# A helical minibinder against a DUF47 domain-containing protein

The binder covers a long, mostly helical surface of a DUF47 domain-containing protein from Thermoprotei, where hydrophobic patches alternate with acidic and basic side chains. It is a 90-residue minibinder that lays two helices along this surface.

Target sequence: MAEEFINPYDMSRLSVAEMNLLEKMSGDSRILRAEIFELRSMLREVIGGGRGNPYAVKSMEEKIRKLKEDLQAEGFKTLEYLVRTGLGLSFKDIYAEIITGIIAVGESTADLSLYLGILGPGVTIPSDIARSIESLAEVVEEEAKKFEELLTSLNINPKAAPGNAAEIEKLEEQADEIYRALMPSIVKSLSKSPETMLPIMEIVERLEGISDTIWRLSVYLKYVAMHRV

Starting binder sequence: MTVEQFLKVRRIIRGGQRRFERLERNAMKKVNKNFKSDDEGGGEDAEEKARENERLLKEWFEDVEEKKKKPDEMYDEVEEQRKQIERDEQ

Predicted starting complex, target first:
């Protein structure tokens, strides 16, 4: 009876200011999710093994840049809300870290799209490497999706929050496993083509970095939730 | 694309990333100092520190907007390198 009632993500313990802040952060994360979804589409166009469409690659790059700019503007508004209305709010510094982290992931995603744009459509790499990079990007996109769902669930469906947080951790573990296998394979397979190897390594390093950052932000959010109970 | 062409592009992109991170770090260092001071002091100074933090964030956003010219220059530089790479490969 009593143990089933304890959920650290339970909404009944949030102030109105915190509920509004989390709603704004959820909106910011929704923009980030859209940006990462578009990045995954762009990645498929560049390394997917077909001819690739240079106009599609350029169009996706431009869309990612716009999404990054939107995220930056909305994230600043969220920070302004925090500092203006969070005067008595516990964990202001942690909330600020999460918001700036969301913005930073958006910047890294946009930078990654520039590397993809330089490679251009239809780069030739071994198919097993291409599939592993696509799998890594899929895991990163799913992690971004679960992060947005975690933030949204805190206001709307707190019973879903523990599951969303646990899934983020599993997805980051998967991304790390793919990354650790992929980097040596890239070096082994592409060492005689450094003009291809170096951009591919940069893309893979940045994908792992995005995953790691999203997971760290979810840990900050878990800390706040657990210490509010 | 050659290794030299890629390294030039990477330098441009990493330079932009470093500028953004520096601006963020500088603004948030001051904001977090005010957060820590607010927690320790409380009282009427809390309202003044909130207004100071709002001003600092506005300054940071304005610096990002003013340096939008520099991020746009980075994107233009990357695009010029891409065009040069394409010409060299034809």
């Amino acid at each position: 009876m009593a143990e089933e009632f304890i959920n650290p993500y339970d909404m009944s313990r949030l102030s109105v200011a915190e509920m509004n802040l989390l709603e704004k952060m959820s909106g910011d994360s929704r923009i980030l999710r859209a940006e990462i979804f578009e990045l995954r589409s762009m990645l498929r166009e560049v390394i997917g093994g077909g001819r690739g469409n240079p106009y599609a690659v350029k169009s996706m790059e431009e869309k990612i840049r716009k999404l990054k700019e939107d995220l930056q503007a909305e994230g600043f508004k969220t920070l302004e809300y925090l500092v203006r209305t969070g005067l008595g709010l516990s964990f202001k510094d942690i909330y600020a870290e999460i918001i700036t982290g969301i913005i930073a992931v958006g910047e890294s995603t946009a930078d990654l799209s520039l590397y993809l744009g330089i490679l251009g459509p239809g780069v030739t790499i071994p198919s097993d490497i291409a599939r592993s990079i696509e799998s890594l990007a899929e895991v990163v996109e799913e992690e971004a999706k679960k992060f947005e769902e975690l933030l949204t669930s805190l206001n709307i469906n707190p019973k879903a929050a523990p599951g969303n947080a646990a899934e983020i951790e599993k997805l980051e573990e998967q991304a790390d496993e793919i990354y650790r296998a992929l980097m040596p394979s890239i070096v082994k397979s592409l060492s005689k083509s450094p003009e291809t190897m170096l951009p591919i390594m940069e893309i893979v390093e940045r994908l792992e970095g995005i995953s790691d950052t999203i997971w760290r932000l979810s840990v900050y959010l878990k800390y706040v939730a657990m210490h509010r109970v | 694309m050659t290794v030299e062409q890629f390294l030039k592009v990477r330098r441009i992109i990493r330079g932009g990333q470093r500028r953004f991170e520096r601006l963020e770090r500088n603004a948030m260092k001051k904001v977090n100092k005010n957060f820590k001071s607010d927690d320790e002091g409380g009282g009427e100074d809390a309202e003044e520190k909130a207004r100071e933090n709002e001003r600092l964030l506005k300054e940071w956003f304005e610096d990002v907007e003013e340096k939008k010219k520099k991020p746009d220059e980075m994107y233009d530089e990357v695009e010029e390198q891409r065009k040069q790479i394409e010409r060299d490969e034809q």

Nothing here has been tested at the bench: the structures and the effects on binding are all computed. Each variant is made from the incumbent, the best design so far, and compared with it. Substitutions are always in the binder.

## The middle of the interface, around target F76 and T100

E24H, in helix 1, is predicted to leave binding about the same. Histidine rests against target T100 just as glutamate does, which suggests that this contact does not need a negative charge. The starting design remains the incumbent.

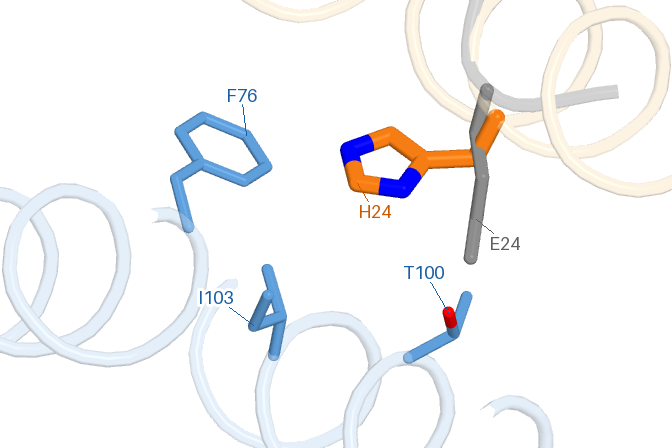
E24H beside target F76, T100 and I103, with the old side chain in gray, the new one in orange and target residues in blue. Only one of the repeated predictions is pictured each time, with dashes for its possible hydrogen bonds; the discussion ignores those that don't recur across predictions.

W60I, in helix 2, is predicted to strengthen binding and is carried forward. The tryptophan lies against target F76, L79 and T100, whereas the isoleucine has no steady partner in this model. Helix 1, however, gains contacts: binder F20 reaches target A104, and binder M28 reaches target A96 and E97. One reading is that the bulky indole keeps the neighboring helix from settling onto the target.

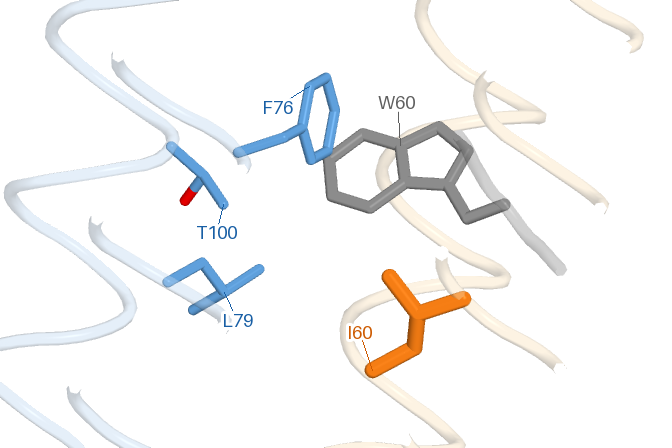
W60I with target F76, L79 and T100.

K67G makes no appreciable difference to predicted binding and is not kept. This helix 2 lysine only grazes target Q72 and E107, so little is lost when glycine leaves the position without a steady contact.

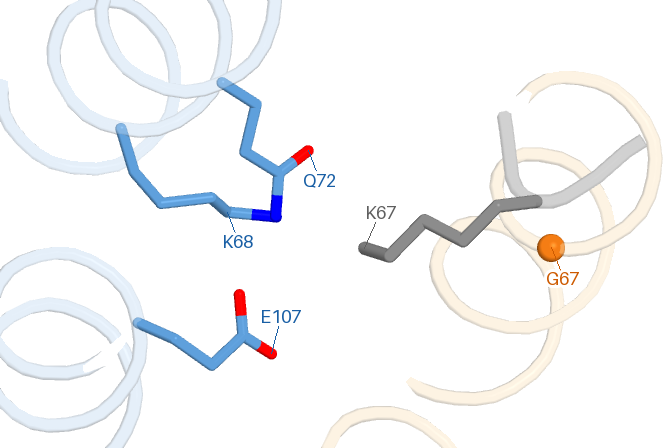
K67G with target K68, Q72 and E107.

## The binder's N-terminus, by target P194 and E195

The T2Y variant is predicted to bind more weakly. In the loop before helix 1, threonine and tyrosine alike only brush target E195. Farther away, binder F61 gains a contact with target F76 and binder E24 loses one with target T100, but the contacts offer no clear explanation.

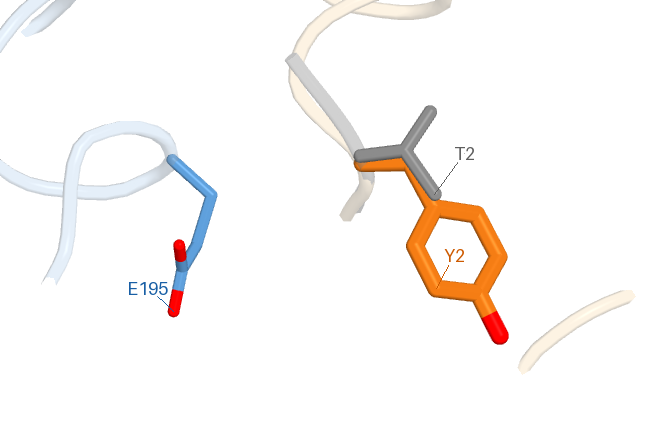
T2Y with target E195.

With V3L, at the start of helix 1, predicted binding is essentially unchanged. Valine touches target P194 and E195, while leucine keeps only P194, and the salt bridge from binder R10 to target E202 is lost. The longer side chain brings no evident benefit, and valine stays.

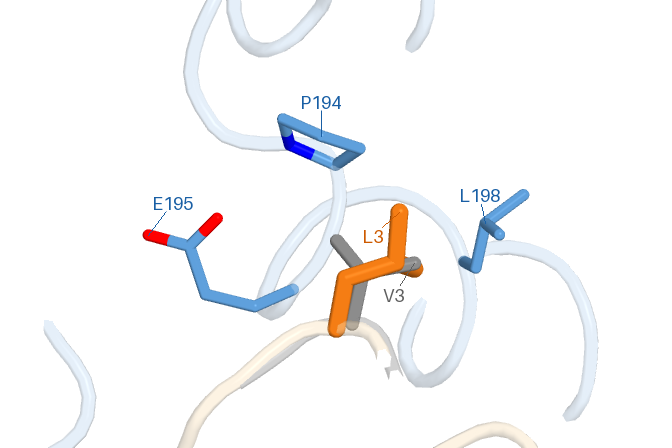
V3L with target P194, E195 and L198.

## The target helices bearing V83, E107 and L114

F20L is predicted to weaken binding. From the middle of helix 1, phenylalanine lies across target I103, A104 and E107, whereas leucine scarcely reaches E107. Both are hydrophobic, so the loss probably reflects shape, with a flat ring spanning a gap that the branched side chain leaves open.

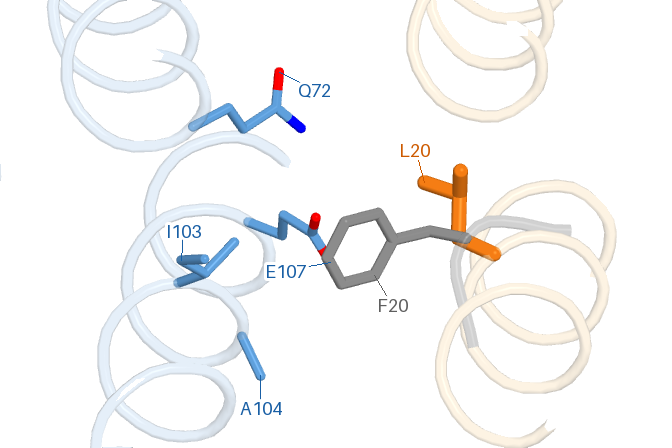
F20L with target Q72, I103, A104 and E107.

Together, E24P and L57S give a variant predicted to bind more weakly. Proline keeps the contact with target T100, but it lacks the backbone NH that a helix uses for hydrogen bonding. In helix 2, serine retains leucine's contacts with target E80 and R84 and loses the hydrophobic one with V83. A strained helix, poorer packing or both could be responsible.

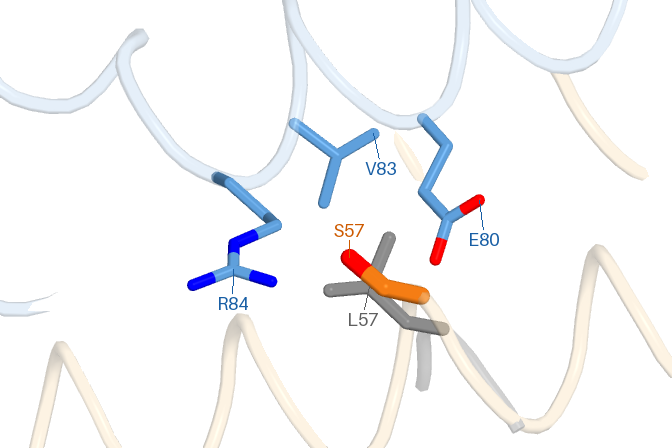
L57S with target E80, V83 and R84.

Pairing R14Y with Y75W is also predicted to weaken binding. At binder position 14, a salt bridge to target E202 becomes a hydrogen bond with some packing, and a positive charge near target R206 disappears. At position 75, tryptophan keeps target R65 and L114, adds target E61 and A110, and loses K68. The lost salt bridge or the larger ring may be the cost, but the variant cannot separate them.

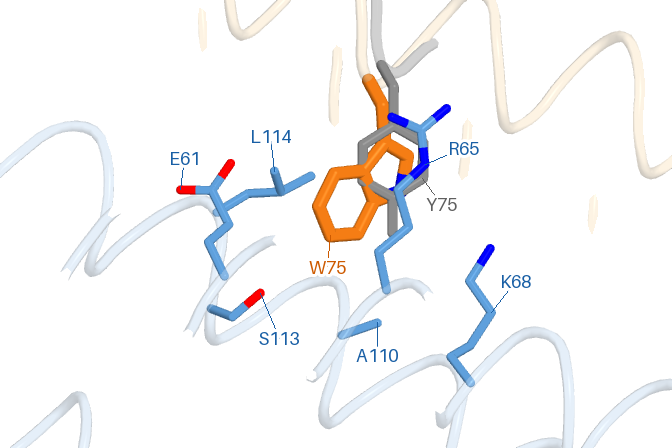
Y75W with target E61, R65, K68, A110 and L114.

The variant carrying I13L and R82N is predicted to bind far more weakly. Leucine keeps isoleucine's contacts with target L114 and Y115 but loses D111, and nearby binder R10 loses its salt bridge to target E202. Late in helix 2, arginine pairs with target E61 and lies against I118, although it is close to the like charge of K58. The shorter asparagine merely skims target G117. Loosening both helices in the same region may explain the size of the drop, though neither substitution is tested alone. The incumbent still carries only W60I.

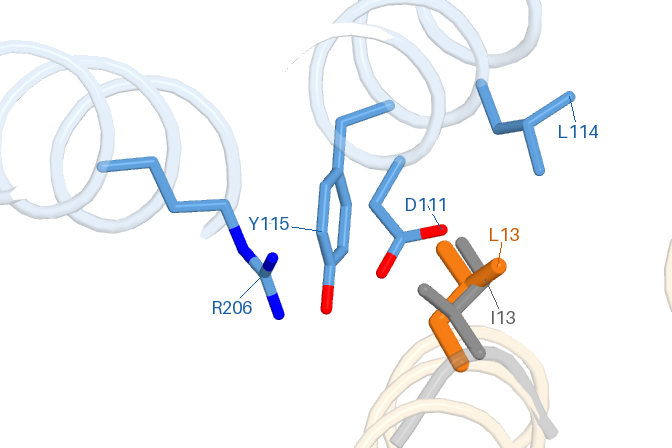
I13L with target D111, L114, Y115 and R206.

N34I combined with K67F is predicted to strengthen binding, and both pass into the incumbent. Toward the end of helix 1, asparagine hardly meets target V83, while isoleucine packs against it, a natural match of two aliphatic side chains. Phenylalanine at binder position 67 stays peripheral, just grazing target Q72. Elsewhere, binder L23 and F61 gain contacts with target F76, and binder F35 with target L87. The contacts make N34I the likelier contributor without establishing it.

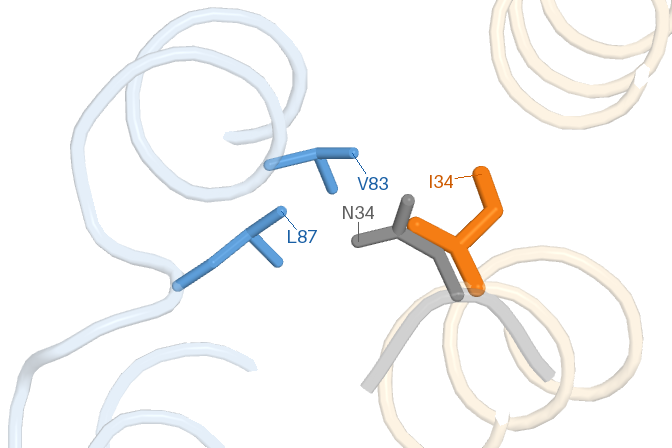
N34I with target V83 and L87.

## The contact face of binder helix 1

F20W with E24R leaves predicted binding about where it was. Tryptophan keeps the contacts with target I103, A104 and E107 and adds F76. Arginine still lies on target T100, now with a hydrogen bond, and it engages target E97 through a salt bridge and a backbone hydrogen bond. The contacts do not explain why these additions bring no gain, and neither substitution is kept.

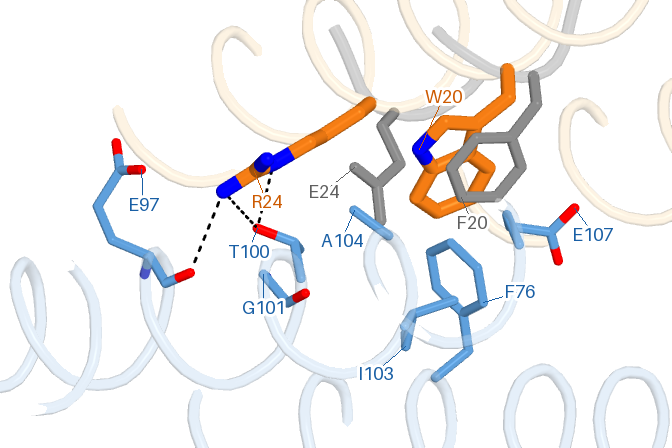
F20W and E24R with target F76, E97, T100, I103, A104 and E107.

D38L is predicted to be neutral for binding. Leucine preserves aspartate's contact with L87, in a target loop, and gives up the salt bridge to target K92. That charge pair therefore seems dispensable, as pairs at the rim of an interface often are. The incumbent keeps aspartate.

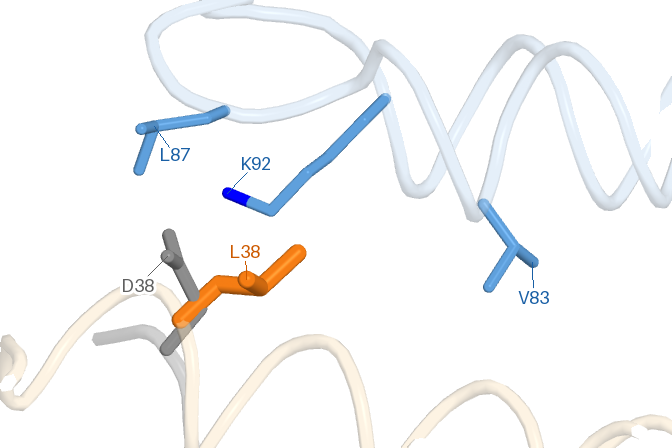
D38L with target V83, L87 and K92.

Predicted binding also holds level with F6V, which is not adopted. Valine loses the ring's contact with target Y115 but still meets L198 and P199, and it adds E195. A smaller hydrophobic residue appears sufficient for this patch.

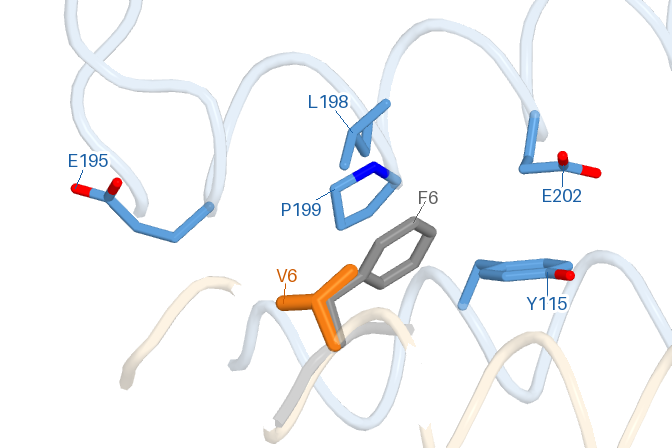
F6V with target Y115, E195, L198 and P199.

A variant with F20H and D38L is predicted to bind about as tightly as the incumbent and does not replace it. Histidine loses target I103 and A104 but stays packed against E107, while leucine again forfeits the salt bridge to target K92. Set beside F20L and F20W, this suggests that an aromatic ring reaching target E107 matters more at position 20 than hydrophobicity alone.

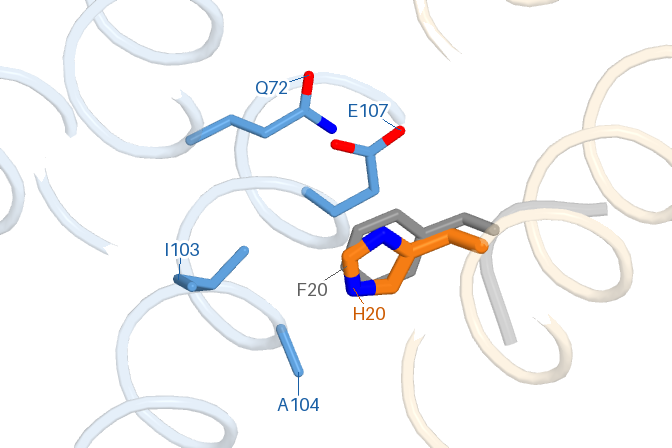
F20H with target Q72, I103, A104 and E107.

I13V and E21K together have little effect on predicted binding and are set aside. Valine retains isoleucine's contacts with target D111, L114 and Y115, and binder position 21 has no steady partner with either charge. Valine and isoleucine both branch at the beta carbon, which may be why they keep the D111 contact that leucine loses.

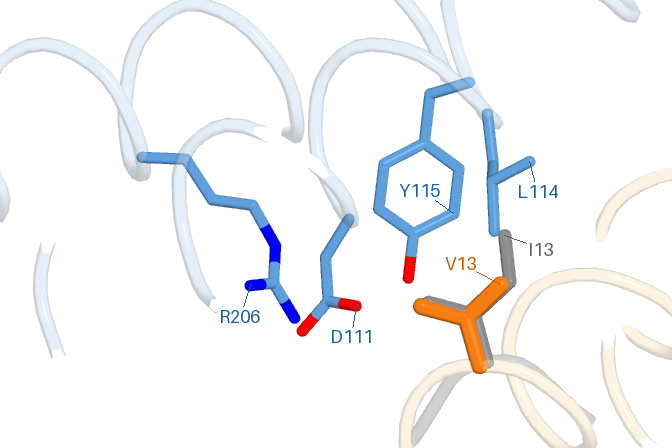
I13V with target D111, L114, Y115 and R206.

## The charged borders, near target K68, E80 and K92

With P71D, the binder is predicted to bind more tightly, and this variant becomes the incumbent. Proline makes only glancing contact with target R65 and K68. Aspartate forms a salt bridge with K68, although it also sits near the like charge of target E107. Binder N53 and L57 gain contacts with target F5, and binder D38 with target P8. The benefit may come from the new charge pair, from removing a proline within helix 2, or from both.

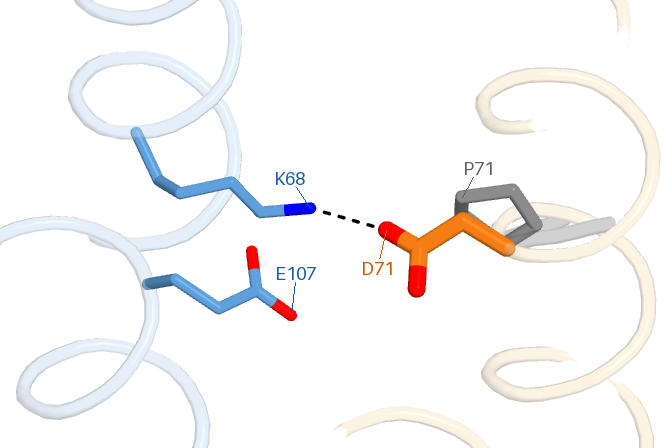
P71D with target K68 and E107.

Q17K plus F61Y produces no clear change in predicted binding, so neither is retained. Lysine replaces a hydrogen bond to target R206 with a close approach of two positive charges. Tyrosine stays against target E80 and trades packing on target F76 for hydrogen bonds to E80 and the F76 backbone. The effects may cancel, or both may be small.

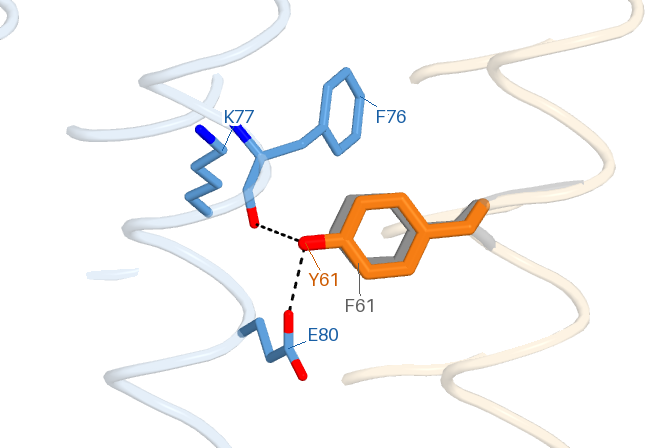
F61Y with target F76, K77 and E80.

The combination of D38W and F67K is predicted to bind much like the incumbent, which stays in place. Tryptophan keeps the contacts with target P8 and L87 but cannot form the salt bridge to K92. The restored lysine pairs with target E107 while lying near the positive charge of target K68. This fits the idea that the lightly engaged phenylalanine at binder position 67 contributes little, although D38W could mask a loss.

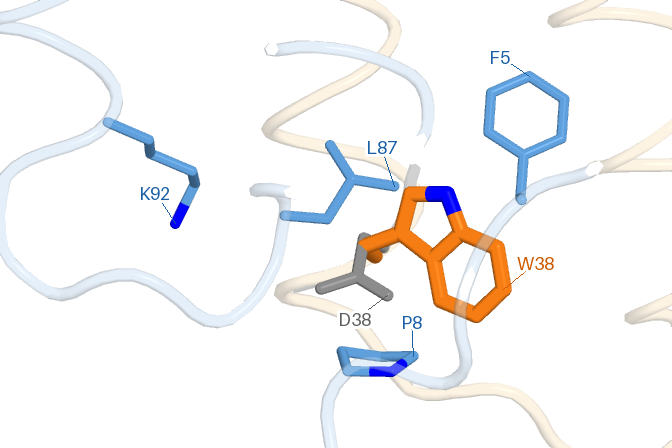
D38W with target F5, P8, L87 and K92.

## The interface as a whole

The best design carries N34I, W60I, K67F and P71D. It is predicted to bind far more tightly than the start, and its interface is modelled with confidence. In this complex, binder I60 does reach target F76, alongside binder L23, F61 and V64.

Final binder sequence: MTVEQFLKVRRIIRGGQRRFERLERNAMKKVNKIFKSDDEGGGEDAEEKARENERLLKEIFEDVEEFKKKDDEMYDEVEEQRKQIERDEQ

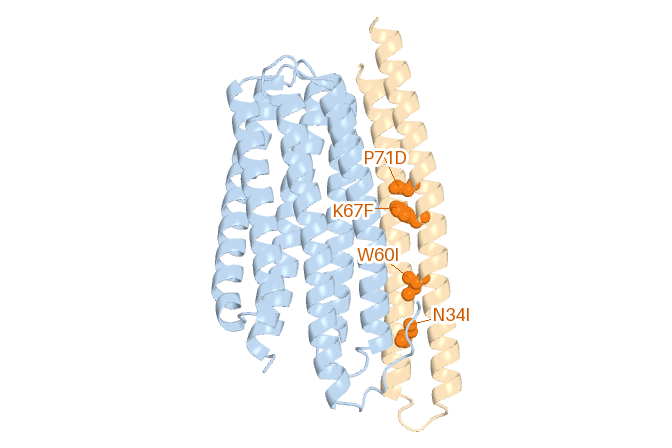
The whole final complex, with the target in pale blue, the binder in pale orange and the side chains that differ from the start as orange spheres.

The predictions favor a binder with well-fitted hydrophobic side chains along the middle of the site. That means an aromatic ring at position 20 against target E107, and isoleucine over tryptophan at 60 near target F76. On the less certain evidence of paired substitutions, they also favor aliphatic residues at 34 and 57 around target V83, and a beta-branched residue at 13 against target D111, L114 and Y115. At the borders, they favor aspartate at 71 facing target K68, and possibly arginine at 14 by target E202 and at 82 by target I118.

Binder positions 3, 6, 21, 38 and 67 tolerate the replacements tried. The predictions argue against leucine at 20, tyrosine at 2 and probably proline within either helix. They also disfavor R14Y with Y75W and, most strongly, I13L with R82N.